The target is the small subunit of nitrite reductase (NAD(P)H) from Actinomycetes.

Target sequence: MWTEICALEELRPERAVAALVGHPADGLAQVAVVLLADGSLHCVGHYDPYSKANVIARGIVGTREVSGEVIPTITSPMYKQTFDLRTGDALDDPDVGIGAWRVEVRDGTVGISGQLLPQRVGRRDG

Starting binder: MSRPPYLQALYVTKDDKDYNVYFNKDGEAIIIDDDGNYYEAKAKSLEELKELAKYDFYIILEQ

This is the structural model for those sequences.
């Protein structure tokens, strides 16, 4: 299944763009699409579970070194929590993730071909 | 199945509640609050959408 997001030309390196995936009748997802300077694309959820707001695409794209590995990241503008762009996982809390989707480019168009990881909010009361 | 893409055009805060406003090339808008409620609107342009959001936002939400 292929869901178009935007023309590749809409994206600027090291910036996120918020978009809708799906349809109201079948379920909508708000996503943040990120083009990195190396040409790679990532798509994570737009919902920030720490601030309970859909703001991730307004965050700051960057990197973090974890155990010798440089990880591409996006940091929420609200509480400055940082998420791994590859998986949507919070770097400081393995039980929390904003979700990740497989994103591809076809004929100059950016689209989603499937969900890689669901959003996860850590359990506190069961 | 192909639909015009919806990209975020506006972020609106009213009465301590936040809304993401998405807009496509056919003039269709979808507004989603942080509780997951969604609303539909139409505008002839991004400029008109901004005016609607600034002055008539709650009228849009009543649709």

All structures and binding outcomes here come from computational prediction, and none was measured in an experiment.

The binder with Tyr55→Glu was predicted to match the starting design, which remained the baseline. Position 55 sits in the binder's helix, and neither residue there made steady contact with the target. Binder Ile32 lost its packing on target Leu20 at no apparent cost. Trading an aromatic ring for a negative charge was probably tolerated because it happened away from the interface.

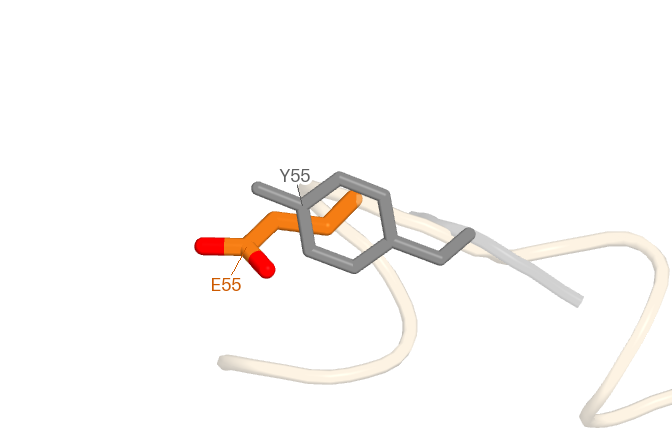
Tyr55→Glu, with the old side chain in gray and the new one in orange; target residues, blue in these close-ups, are too distant to appear here. These views use one predicted model apiece and draw its polar contacts as dashes; the text goes by what most predictions agree on, which may be fewer bonds.

With Tyr38→Phe in place, the target was engaged about as well as by the baseline in the model, and the mutation was not kept. Tyr38, on the binder's fourth strand, had rested against Pro24 in a target loop. Phenylalanine, the same ring without the hydroxyl, made no steady contact, so that interaction seemed to be worth little in the starting design.

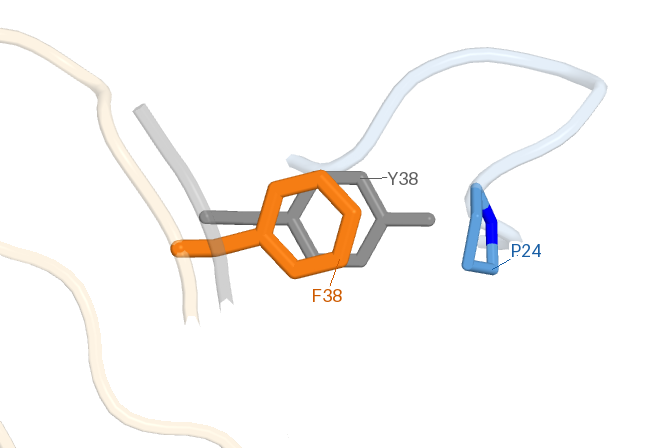
Tyr38→Phe beside target Pro24.

Ser2→Ala and Asp34→Glu together left predicted binding essentially unaltered, so the baseline stood. Both are in binder loops. Ser2 had only grazed target Glu4, and alanine lost that touch. Asp34 had packed on target Ala53 and hydrogen-bonded to Asn54, including its backbone, while the longer glutamate held none of these contacts. That suggested the polar patch was dispensable here, however tidy it looked.

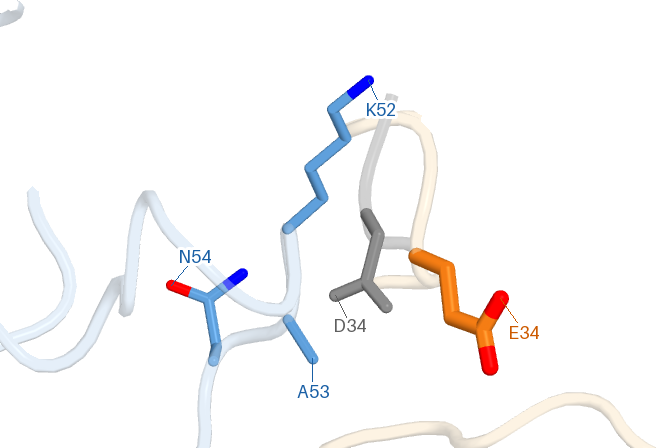
Asp34→Glu near target Lys52, Ala53 and Asn54.

The variant with Pro5→Phe and Tyr6→Phe was predicted to outbind the baseline and took its place. In the loop before the binder's first strand, Pro5 had packed on target Glu4 and Ile5. Phe5 kept those and extended to Cys6, Ala7 and Thr109. Phe6 retained the backbone hydrogen bond to target Leu20 but not the tyrosine's packing against it, and binder Tyr38 came off target Pro24. A broad ring covering more of the target's strands is the likeliest source of the gain, although the two mutations were not tested separately.

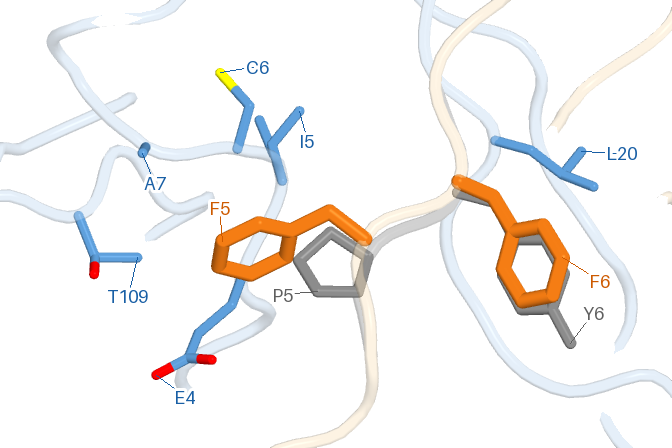
Pro5→Phe and Tyr6→Phe with target Glu4, Ile5, Cys6, Ala7, Leu20 and Thr109.

With Arg3→Tyr and Phe6→Leu in that same loop, modelled binding was about as good as the baseline's, and neither was carried forward. Arg3 had brushed target Gly22, whereas Tyr3 packed on Pro24. Leu6 kept the backbone bond to target Leu20 and added side-chain packing on it. Binder Leu7 also reached target Val17 and binder Asn20 bonded to target Gln30, but Phe5 lost target Ala7. Tyrosine, phenylalanine and leucine had all supported the backbone bond at position 6, which may matter more than the side chain.

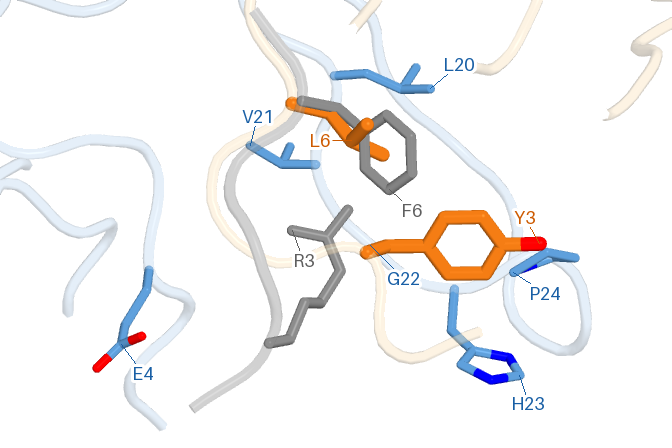
Arg3→Tyr and Phe6→Leu along target Leu20 to Pro24, with Glu4 also drawn.

Tyr38→His produced no real change in computed binding and was set aside. In this baseline, binder Tyr38 had no steady target contact, and the smaller, more polar histidine found none either, so there was probably little to lose.

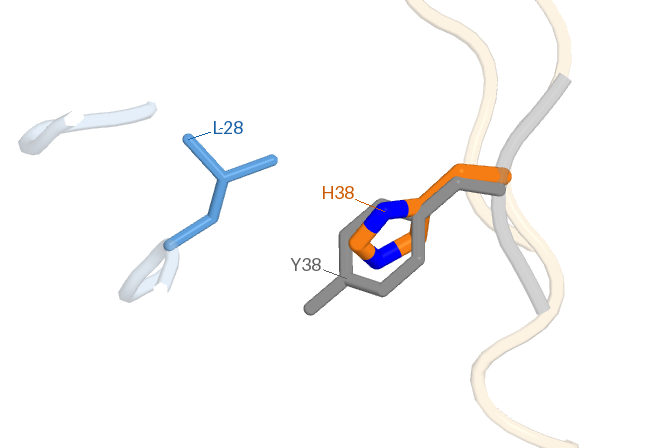
Tyr38→His near target Leu28.

The binder with Glu47→Lys was predicted to outperform the baseline and became the new one. This charge reversal lies in the binder's helix, where neither side chain steadily touched the target. Elsewhere, binder Asn20 gained a hydrogen bond to target Gln30, while binder Tyr11 and Ile32 lost their packing on target Val55 and Leu20, respectively. These contacts don't readily explain the gain. The target is acidic overall, so a more positive binder might suit it, but that is only an inference.

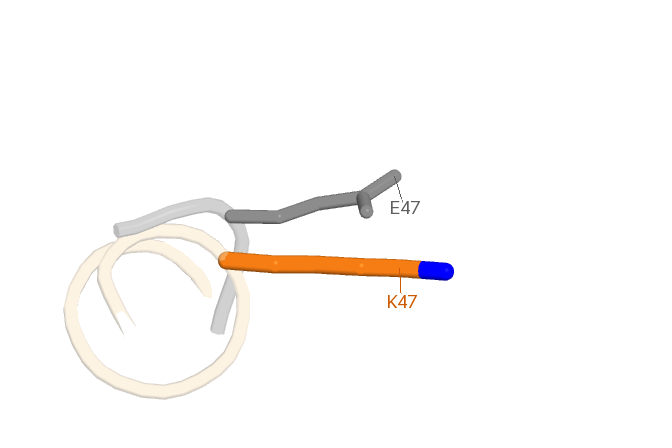
Glu47→Lys, with no target residue close enough to draw.

With Phe5→Ile and Glu40→Met in place, the target was expected to be engaged less well, and the baseline was retained. The binder's Phe5 ring had spanned target Glu4 through Ala7 plus Thr109, but isoleucine reached only Cys6. On the fourth strand, Met40 just skimmed target Pro24, as the glutamate had. Binder Ile32 regained target Leu20. The shrunken footprint at position 5 is the more plausible cause, since a compact, branched side chain cannot cover the same area as a ring, though Met40 may have contributed.

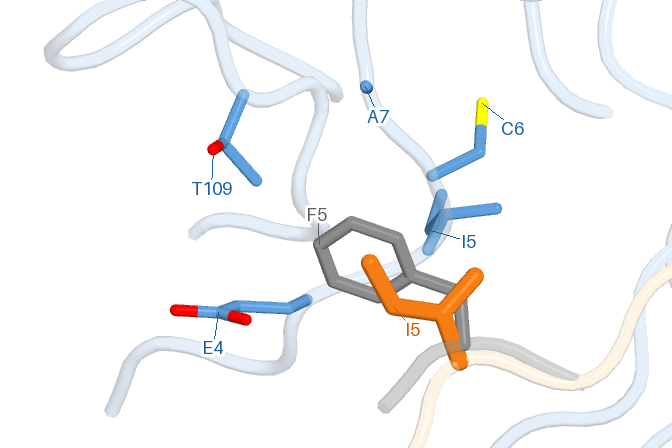
Phe5→Ile against target Glu4, Ile5, Cys6, Ala7 and Thr109.

What Asn20→Gln and Leu61→Tyr produced was weaker predicted binding, and both were dropped. Asn20, on the binder's second strand, had hydrogen-bonded to target Gln30 and the backbone of Asn54. Glutamine kept the backbone bond and packed on Asn54 but lost Gln30. On the fifth strand, Tyr61 packed on target Arg58 as leucine had, and added a hydrogen bond to it. Binder Asp34 slipped off target Ala53. The shorter amide may fit better between its partners, but the bulkier residue at 61 could also have been responsible.

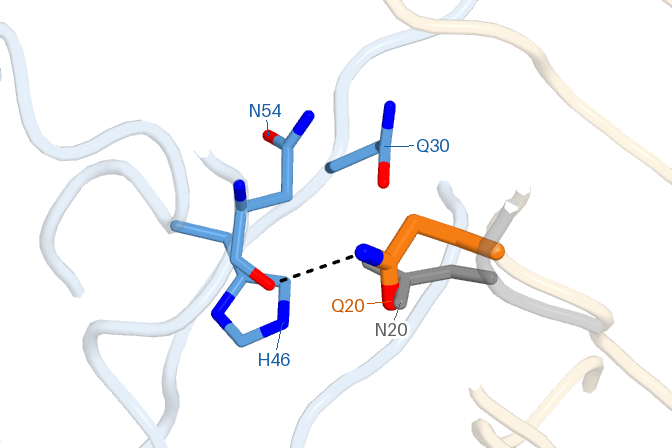
Asn20→Gln among target Gln30, His46 and Asn54.

The variant with Gln8→Ile outbound the baseline in the prediction and was adopted. Gln8, on the binder's first strand, had paired its backbone with target Ala18, packed on that residue and hydrogen-bonded to target His46. Isoleucine preserved both Ala18 contacts and gave up the bond to His46, while binder Tyr11 now packed on that histidine and hydrogen-bonded to it. A β-branched, nonpolar residue suits a strand and a neighbor like alanine, and removing the glutamine may also have freed His46 for the tyrosine.

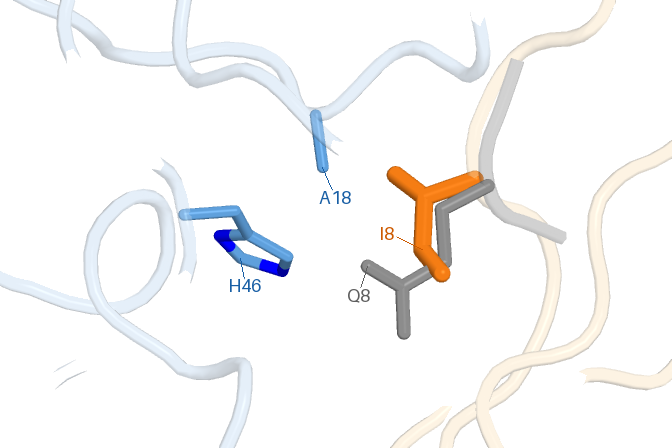
Gln8→Ile next to target Ala18 and His46.

With Phe5→Leu and Ile32→Thr, the model had the target engaged far worse than by the baseline, which stayed as it was. Leu5 made no steady contact, abandoning the whole patch that phenylalanine had covered. Thr32, on the binder's third strand, still packed on target Gln30 and added a hydrogen bond to it. Binder Tyr11 lost its hold on target His46, and binder Tyr38, which had returned to target Pro24, came away again. Threonine's share of the damage is unknown, but both aliphatic replacements for Phe5 had now accompanied a decline, suggesting that hydrophobicity alone was not enough there.

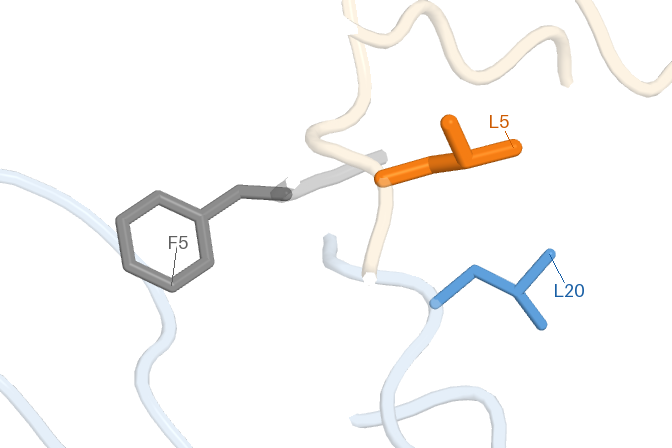
Phe5→Leu, with the old binder overlaid on the new pose and target Leu20 drawn.

Tyr11→Ala produced much weaker predicted binding and was not kept. From the binder's first strand, Tyr11 had packed on target His46 and Arg58 and hydrogen-bonded to His46. Alanine made no steady contact, and the pose shifted. The backbone bonds to target Leu20 and Ala18 were now made by binder Phe5 and Leu7, one residue earlier than before. Phe5 left target Glu4, Ile5 and Cys6, with Phe6 taking over Cys6. The tyrosine therefore seems to have been an anchor that helped keep the strand in register.

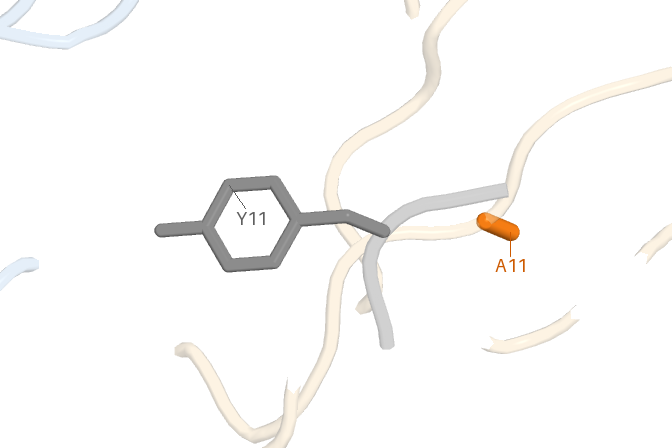
Tyr11→Ala, with the old binder overlaid on the new pose and no target residue near enough to show.

The binder with Leu7→Ile and Ile30→Glu was predicted to underperform the baseline by a wide margin, so neither mutation survived. Leu7, on the first strand, had packed on target Glu10 and Ala19, and isoleucine added Cys6 and Val17. On the third strand, Ile30 had lain against target Leu20 and Leu28, while glutamate only grazed them and Pro24. Binder Tyr11 lost target His46, and binder Asp34 lost its bond to the backbone of target Asn54. New packing by binder Arg3 on target Gly22 and binder Ile32 on target Leu20 did not compensate. I would suspect the carboxylate, which is costly to bury beside leucines, though Ile7 cannot be cleared.

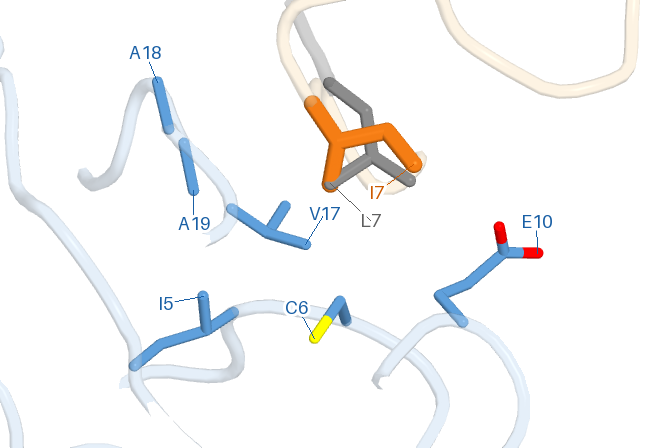
Leu7→Ile near target Cys6, Glu10, Val17 and Ala19.

With Tyr38→Phe introduced into this later baseline, the target was predicted to be engaged far less well, and tyrosine stayed. Binder Tyr38 by now packed on target Pro24 and Leu28, and phenylalanine did too. The losses were elsewhere: binder Tyr11 let go of target His46 and binder Leu61 of target Arg58, although binder Phe6 gained packing on target Leu20. The local contacts don't explain why the hydroxyl mattered. The same mutation had been neutral in the starting design, so tolerance in one background did not transfer to another.

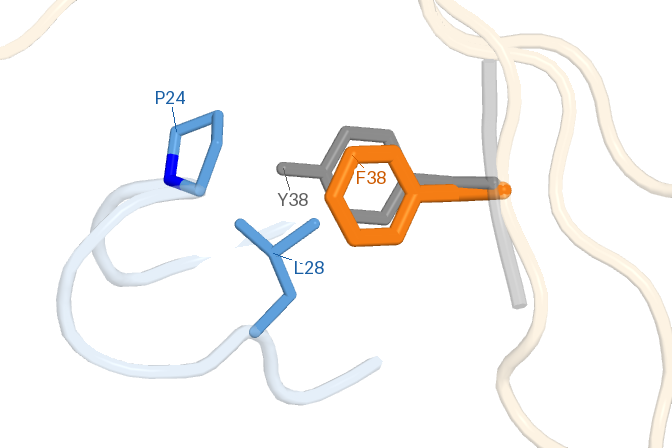
Tyr38→Phe against target Pro24 and Leu28.

What Tyr22→Val produced was a large drop in computed binding, and the baseline was unchanged. Tyr22, on the binder's second strand, had packed across target Ala18, Ala19, Leu20 and Gln30 and hydrogen-bonded to Gln30. With valine, the model could not place the binder reliably, so there were no new contacts to trust. Valine has neither the reach to cover those small alanines nor a hydroxyl for the glutamine, and it probably left a gap at the heart of the interface.

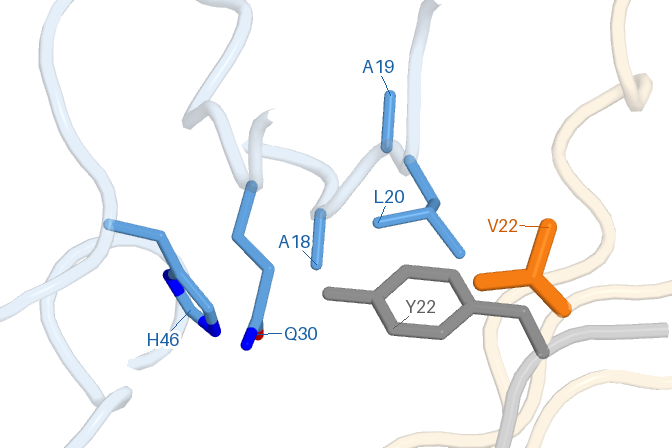
Tyr22→Val with target Ala18, Ala19, Leu20, Gln30 and His46.

The variant with Leu7→Asn fell far short of the baseline in predicted binding and was discarded. Binder Leu7's packing on target Glu10 and Ala19 gave way to a hydrogen bond from asparagine to the backbone of target Ile5. Binder Phe6 gained packing on target Leu20, but the Tyr11 bond to target His46 disappeared, as did Tyr38's contact with target Leu28 and Leu61's with target Arg58. A polar amide of similar size was apparently a poor substitute for nonpolar packing, even with a hydrogen-bond partner available.

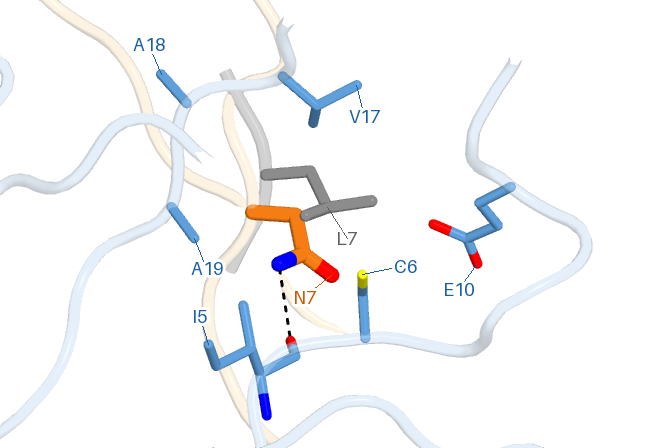
Leu7→Asn near target Ile5, Cys6, Glu10 and Ala19.

The best design overall carried Pro5→Phe, Tyr6→Phe, Gln8→Ile and Glu47→Lys. It was predicted to bind far better than the starting binder, with a confidently modelled interface.

Final binder: MSRPFFLIALYVTKDDKDYNVYFNKDGEAIIIDDDGNYYEAKAKSLKELKELAKYDFYIILEQ

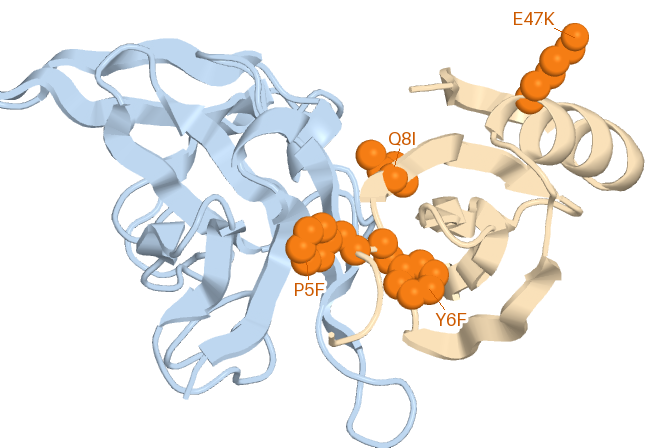
The final complex, with the target in pale blue, the binder in pale orange and the side chains that differ from the start as orange spheres.

For this target, the predictions favor a binder that pairs its backbone with target Ala18 and Leu20 through positions 8 and 6, and surrounds that pairing with well-fitted side chains. The clearest evidence, from single mutations, supports tyrosine at 22 over target Ala18 to Leu20 and Gln30, tyrosine at 11 against target His46 and Arg58, leucine at 7 on target Glu10 and Ala19, and isoleucine at 8. Tyrosine at 38 was also preferred once it lay on target Pro24 and Leu28, and lysine at 47 helped without touching the target.

Paired mutations point less firmly to phenylalanine at 5 across target Glu4 to Ala7 and Thr109, a nonpolar residue at 30 against target Leu20 and Leu28, and a short amide at 20 between target Gln30 and Asn54. Binder positions 2, 3, 6, 34 and 55 tolerated the changes tried, at least in earlier backgrounds. The predictions argue against shrinking the aromatic anchors, putting polar or charged groups at 7 or 30, and giving up nonpolar packing for the sake of a new hydrogen bond.